Side-chain replacements in a nanobody directed at ZapA

The target was ZapA, a bacterial cell division protein, here from Prevotellaceae.

Target sequence: MAEENNKLHIKLHVYDTDISVNVLRDDEAYYRRAAKLITDTVNTYAAVFKGRKTDKELLYMALIDIALRFEKESGRNDTAPYSDILGKLTSEIEEALK

Starting nanobody: QVQLVESGGGLVQAGDSLRLSCAASGRTISDYTMAWFRQAPGKEREFVAAIGWLFGITYYADSVRGRFTISKDNAKNTVNLRMNSLKSEDTAIYYCAAARYAPAGLRGPESAYDYWGQGTQVTVSS

Predicted structure:
Amino acid sequence: MAEENNKLHIKLHVYDTDISVNVLRDDEAYYRRAAKLITDTVNTYAAVFKGRKTDKELLYMALIDIALRFEKESGRNDTAPYSDILGKLTSEIEEALK
Amino acid sequence: QVQLVESGGGLVQAGDSLRLSCAASGRTISDYTMAWFRQAPGKEREFVAAIGWLFGITYYADSVRGRFTISKDNAKNTVNLRMNSLKSEDTAIYYCAAARYAPAGLRGPESAYDYWGQGTQVTVSS
Repeated sequence: MAEENNKLHIKLHVYDTDISVNVLRDDEAYYRRAAKLITDTVNTYAAVFKGRKTDKELLYMALIDIALRFEKESGRNDTAPYSDILGKLTSEIEEALK
Repeated sequence: QVQLVESGGGLVQAGDSLRLSCAASGRTISDYTMAWFRQAPGKEREFVAAIGWLFGITYYADSVRGRFTISKDNAKNTVNLRMNSLKSEDTAIYYCAAARYAPAGLRGPESAYDYWGQGTQVTVSS
């Protein structure tokens, strides 16, 4: 009840679909940026293929694109202190073995 | 930071083939859409070909489609442009460009690419 003023009902336009969601006020910008990223990515693949792919195929291509970016960045951020050290050591070892 | 260095340019006769190479350093190019642009004297730089960071999608300017082939060798950290059936109109400085996660295969403006090489001259004479 005291938390209700902290929520917004918004409509996101994502590619060809509107999705209604209730979000925290602090999160609204993230939702709108995500909707734009998805839409832009799908439209990019749609332009490349010019009707040669179904909307389902275009959506999966966009999903793989975005998910790979997330997985690559999450792997770095979750273990950044150790990953930086391990990456440096790996590079030094690889140079030494050449 | 990605540094790009083109090579393989030169003087050839119309009808000849040439292979340009772009060596990247600083980071691996596996996450990068790579492109070739070219600039003839007195003209604006124009798009030639691109290969996407994902799915291996390629895109070509209409003027080179069927004659040029772009390829990417992630193991050697290079991108190549094989140019067949060269014409005098292909005379230009050829530039390698890179953009991280840029959508594959779209003919993009120069502003979509963050990193550029210094260029290699290709001259096609009759």

The site was a largely helical surface, with hydrophobic residues such as Y45, V48, F49, M61, I64 and L68 alongside the charged D65, R69, K72 and E73. Nanobody residues are numbered sequentially, not by an antibody scheme, and every replacement is in the nanobody. All structures and effects on binding described here were computed, not measured. Each design is compared with its parent, the best design up to that point.

1. W53M+L54V+I57N was predicted to weaken binding. In the parent, these CDR2 residues lay against the target: W53 on D65, L68 and R69, L54 on I64 and D65, and I57 on Y45, V48 and F49. The variant could not be placed reliably, and no single replacement could be blamed.

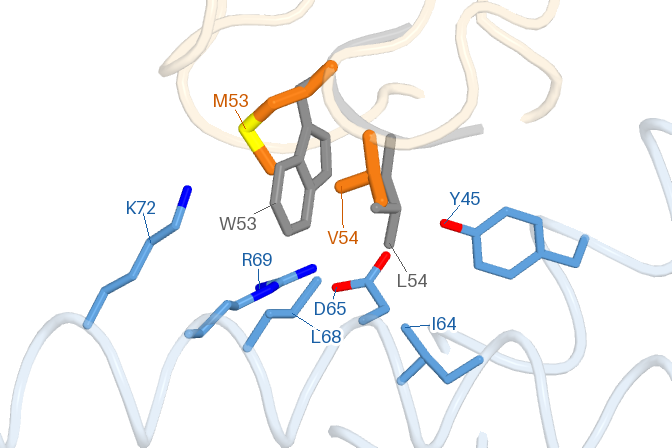
L54V and W53M, superimposed on the parent's pose near target I64, D65, L68 and R69, with old side chains gray, new ones orange and target residues blue. Here and below, any dashes link polar atoms that lie close in one sampled model; the description keeps to bonds found in a majority of the models.

2. P103T was predicted to strengthen binding. In CDR3, proline had touched only target T44. Threonine kept that contact, reached target Y45 and hydrogen-bonded to target D65, probably gaining from a hydroxyl that proline lacks. Nanobody R107 also settled against target T44 and A47, although framework R65 came near the like-charged target K50. This design became the parent.

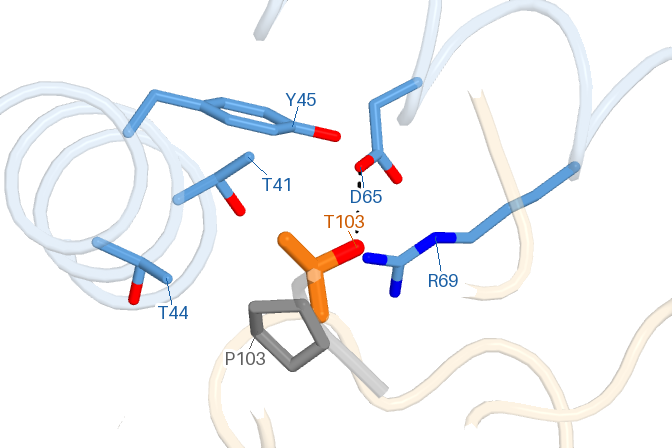
P103T with target T44, Y45 and D65.

3. With W53F, predicted affinity was far lower. Tryptophan had spanned target D65, L68, R69 and K72, whereas the phenylalanine variant had no dependable pose. A single ring may have been too small to cover that stretch of helix.

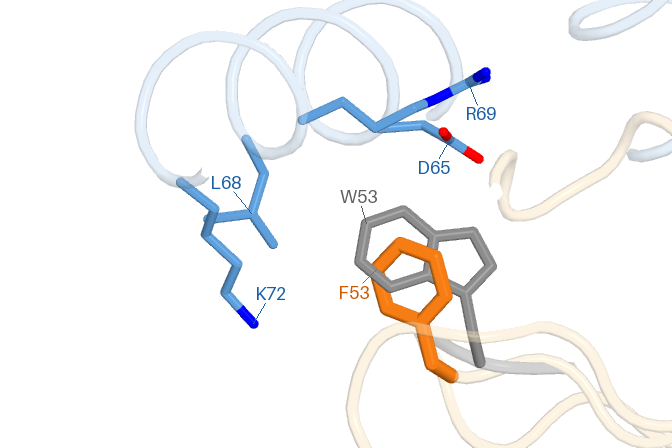
W53F beside target D65, L68, R69 and K72.

4. The F55Y design was predicted to bind much more weakly. F55 in CDR2 had rested on target Y45, M61 and I64. The variant's placement was uncertain, but a hydroxyl would plausibly be costly to bury in so nonpolar a patch.

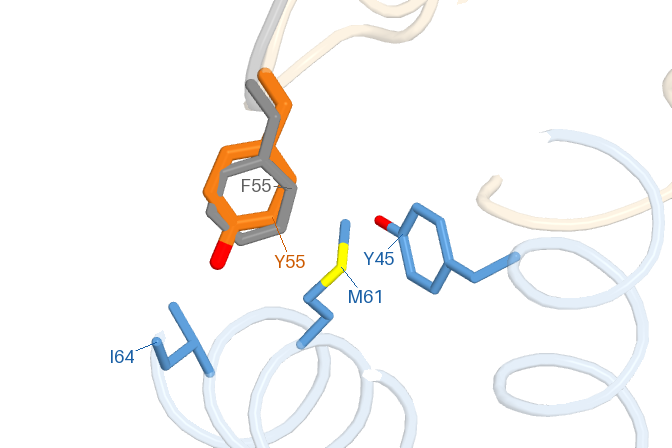
F55Y, overlaid on the parent's pose, with target Y45, M61 and I64.

5. I57V+A104S+R107L raised predicted affinity. V57 kept target V48 and F49 but gave up Y45, while position 104 only grazed target T44 before and after. L107 met target T44 and A47, as arginine had. An uncharged side chain may have suited those small residues better, but the three effects could not be separated. All three replacements were carried forward.

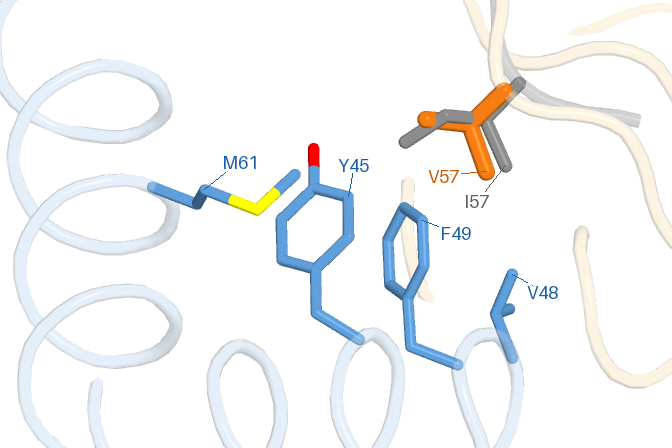
I57V near target Y45, V48 and F49.

6. A102N left predicted affinity essentially unchanged. Neither alanine nor asparagine made a persistent target contact at this CDR3 position, and the parent was retained.

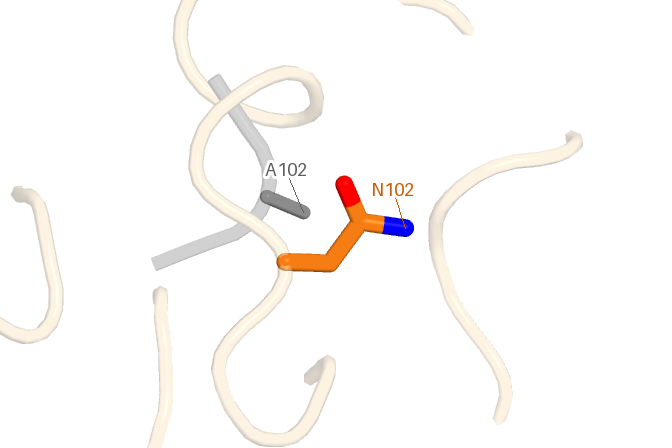
A102N, with no target residue near enough to be drawn.

7. R100K+Y101G was predicted to weaken binding. R100 had formed a salt bridge with target E73; lysine lost it and lay near the positive target R76. Y101 had pressed against target R69 and E73 and hydrogen-bonded to E73, whereas glycine offered only a backbone hydrogen bond to R69. Nanobody D31 and W53 also stopped packing against target K72. Either CDR3 replacement could have caused the decline.

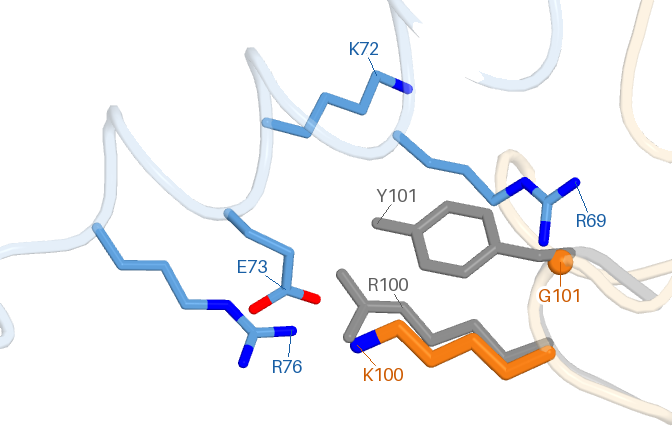
R100K and Y101G with target R69, K72, E73 and R76.

8. Predicted affinity fell sharply with L54K+R100H. No trustworthy pose emerged. Lysine put a charge where leucine had met target I64, D65 and L68, and histidine, shorter and mostly neutral, was a poor candidate for arginine's salt bridge with target E73. Either or both may have mattered.

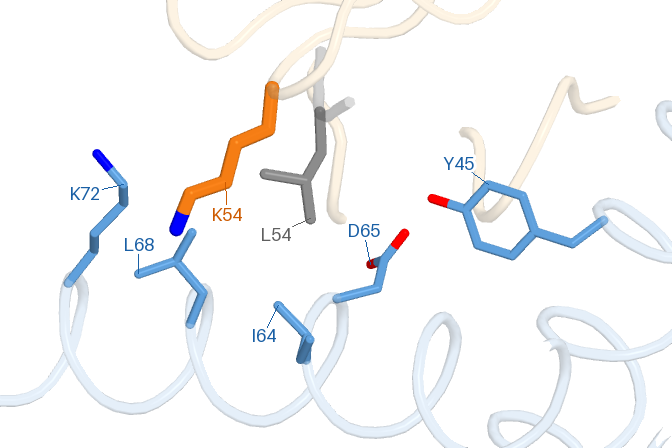
L54K, placed on the parent's pose, near target I64, D65 and L68.

9. L54A+A102N was predicted to strengthen binding. Alanine kept only target D65 of leucine's three partners, and N102 again had no lasting contact. Y101 exchanged its hydrogen bond to target E73 for a backbone bond to target R69, while packing of D31 on target K72 and of V57 on target V48 was lost. Since A102N alone had been neutral, L54A was the likelier cause, although the contacts did not explain the gain. This design became the parent.

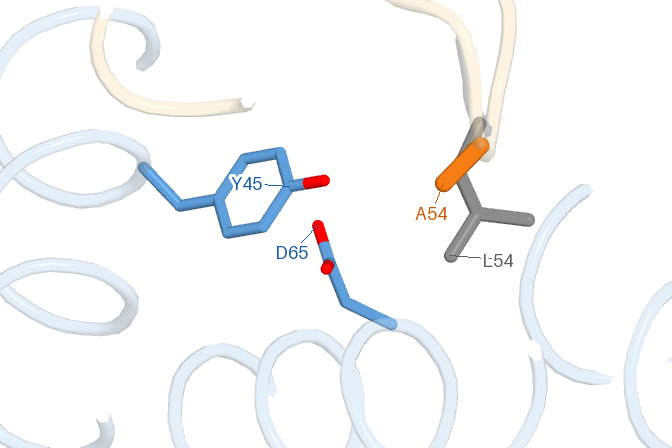
L54A near target Y45 and D65, with the parent laid onto the new pose.

10. The L107F design was predicted to bind more weakly. Phenylalanine touched target T44 and A47 just as leucine had, but nanobody Y59 and L106 both lost target V48. The bulkier ring may have disturbed its neighbors. New hydrogen bonds from W53 to target D65 and Y101 to target E73, and V57's return to V48, evidently did not compensate.

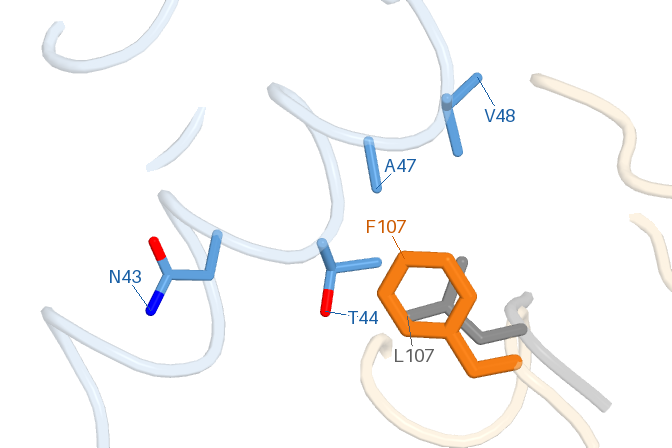
L107F beside target T44, A47 and V48.

11. For Y59K+Y101L+L107V, predicted affinity was much lower. Lysine scarcely reached target V48, on which Y59 in CDR2 had rested. L101 kept target R69 and E73 but lost K72 and the backbone hydrogen bond, and V107 kept target T44 but not A47. A54 also left target D65. Packing thinned at all three replaced positions, so the loss may have been shared.

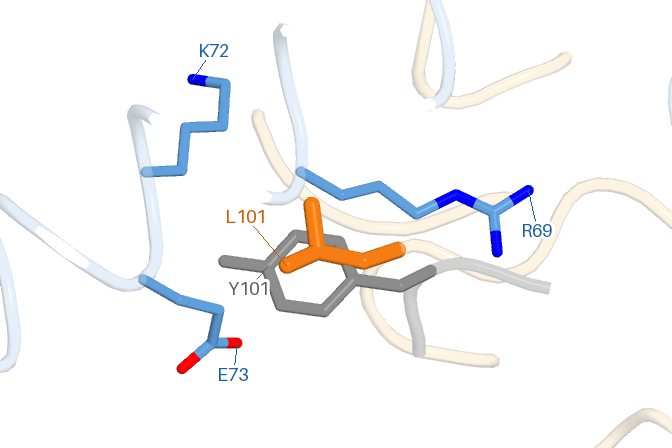
Y101L with target R69, K72 and E73.

12. Y59D+Y101E+T103I was predicted to weaken binding greatly. D59 lost target V48. E101 formed a salt bridge with target R76 but gave up tyrosine's contacts with R69, K72 and E73. I103 kept target T44 while losing Y45 and the hydrogen bond to D65, and nanobody A54, L106 and L107 each lost a contact too. One new charge pair apparently could not offset so much.

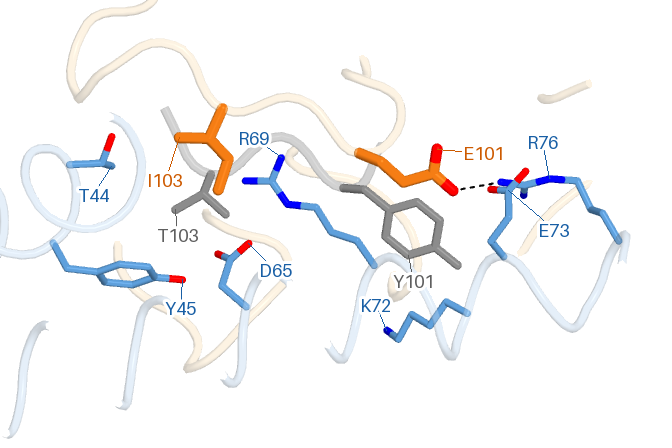
T103I and Y101E with target T44, Y45, D65, R69, K72, E73 and R76.

13. L107D lowered predicted affinity. Aspartate still touched target T44 but no longer A47. A short, charged side chain was probably a poor match for the methyl groups that leucine had covered.

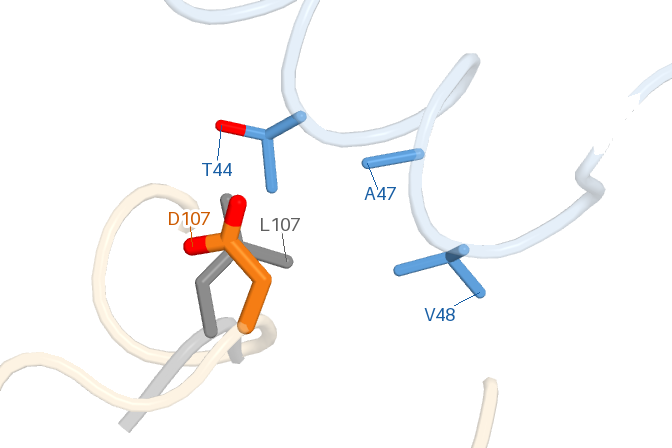
L107D near target T44, A47 and V48.

14. L106M made no appreciable difference to predicted affinity. This CDR3 position stayed on target T44 and traded V48 for Y45, suggesting that either nonpolar side chain could serve. The parent was kept.

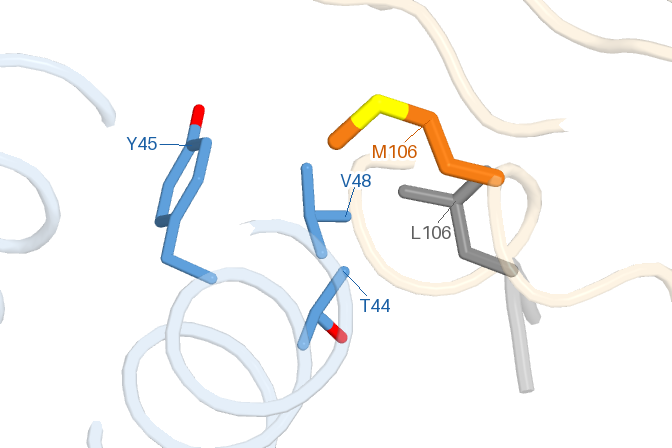
L106M with target T44, Y45 and V48.

15. The L107P design was predicted to bind far more weakly. Proline held neither target T44 nor A47. T103 also lost target T44 and L106 lost target V48, despite a few gains in CDR2. Proline's constrained backbone may have reshaped CDR3, spreading the effect beyond one position.

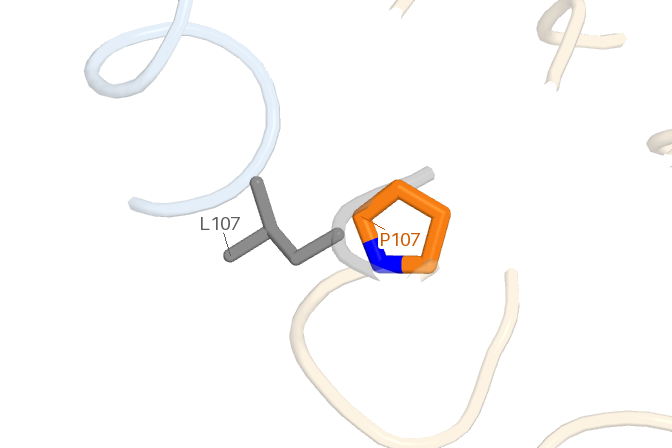
L107P, with the parent laid onto the new pose and no target residue within drawing range.

16. T103L caused a large drop in predicted affinity. Leucine kept target T44 and Y45 and even added T41, but could not hydrogen-bond to target D65. This single replacement suggested that a small polar group was worth more here than extra nonpolar contact.

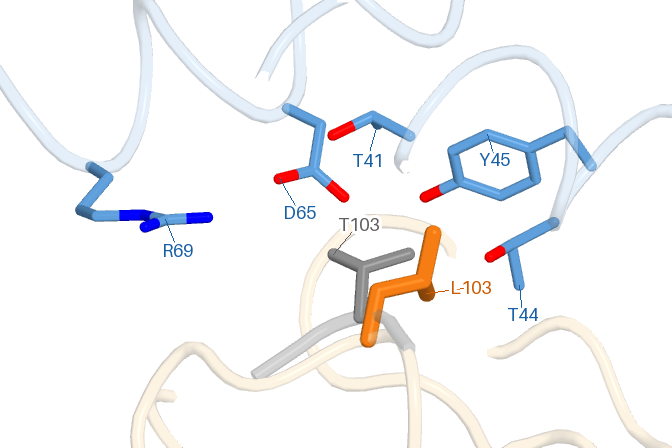
T103L with target T41, T44, Y45 and D65.

17. T103P+S104A, which restored two starting residues, was predicted to weaken binding. Proline lay against target Y45 and D65 but lost T44 and the hydrogen bond, while position 104 still only brushed target T44. W53 and Y101 gained hydrogen bonds to target D65 and E73, respectively. Given designs 2 and 16, losing threonine was the likelier cause.

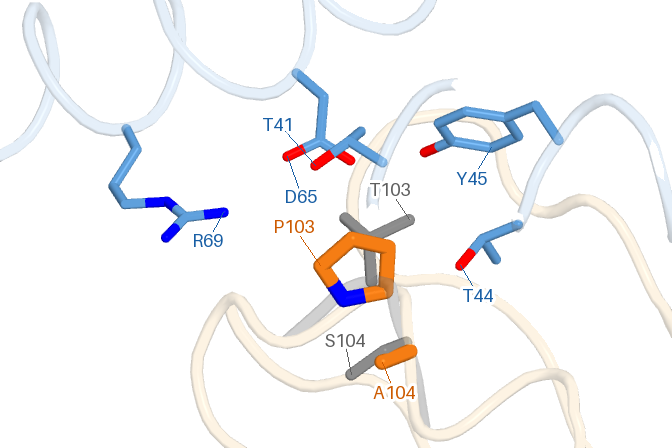
T103P and S104A near target T44, Y45 and D65.

The best overall was design 9, which differed from the start by L54A+I57V+A102N+P103T+A104S+R107L. It was predicted to bind far more tightly than the starting nanobody, with moderate confidence in the modelled interface.

Final nanobody: QVQLVESGGGLVQAGDSLRLSCAASGRTISDYTMAWFRQAPGKEREFVAAIGWAFGVTYYADSVRGRFTISKDNAKNTVNLRMNSLKSEDTAIYYCAAARYNTSGLLGPESAYDYWGQGTQVTVSS

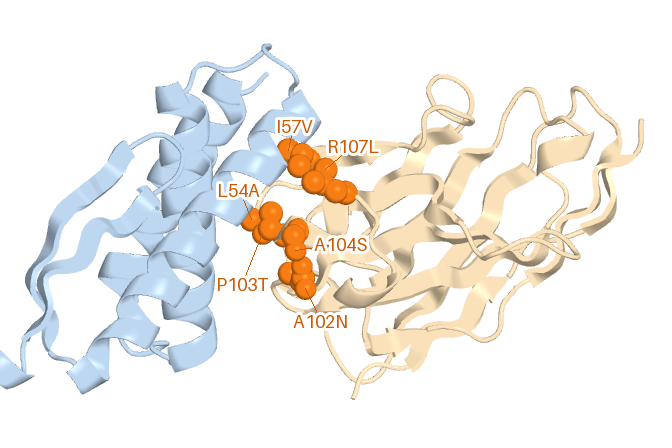
The final complex, with the target pale blue, the nanobody pale orange and side chains that differ from the start shown as orange spheres.

For this target, the predictions favored two aromatic anchors in CDR2: tryptophan at 53 across target D65, L68, R69 and K72, and phenylalanine at 55 against target Y45, M61, I64 and I93. In CDR3, they favored threonine at 103, hydrogen-bonded to target D65, leucine at 107 over target T44 and A47, and leucine or methionine at 106.

Support for other positions came from combined replacements and was less direct. It pointed to alanine at 54, a small hydrophobic residue at 57 near target F49, tyrosine at 59 on target V48, arginine at 100 paired with target E73, and tyrosine at 101 along target R69, K72 and E73. Nanobody D31 kept its salt bridge with target K72 but was never varied, and positions 102 and 104 made little or no contact.

The predictions argued against a smaller ring at 53, a hydroxyl on the ring at 55, leucine or proline at 103, and phenylalanine, aspartate or proline at 107. They also showed that an added contact or salt bridge did not by itself make a better design.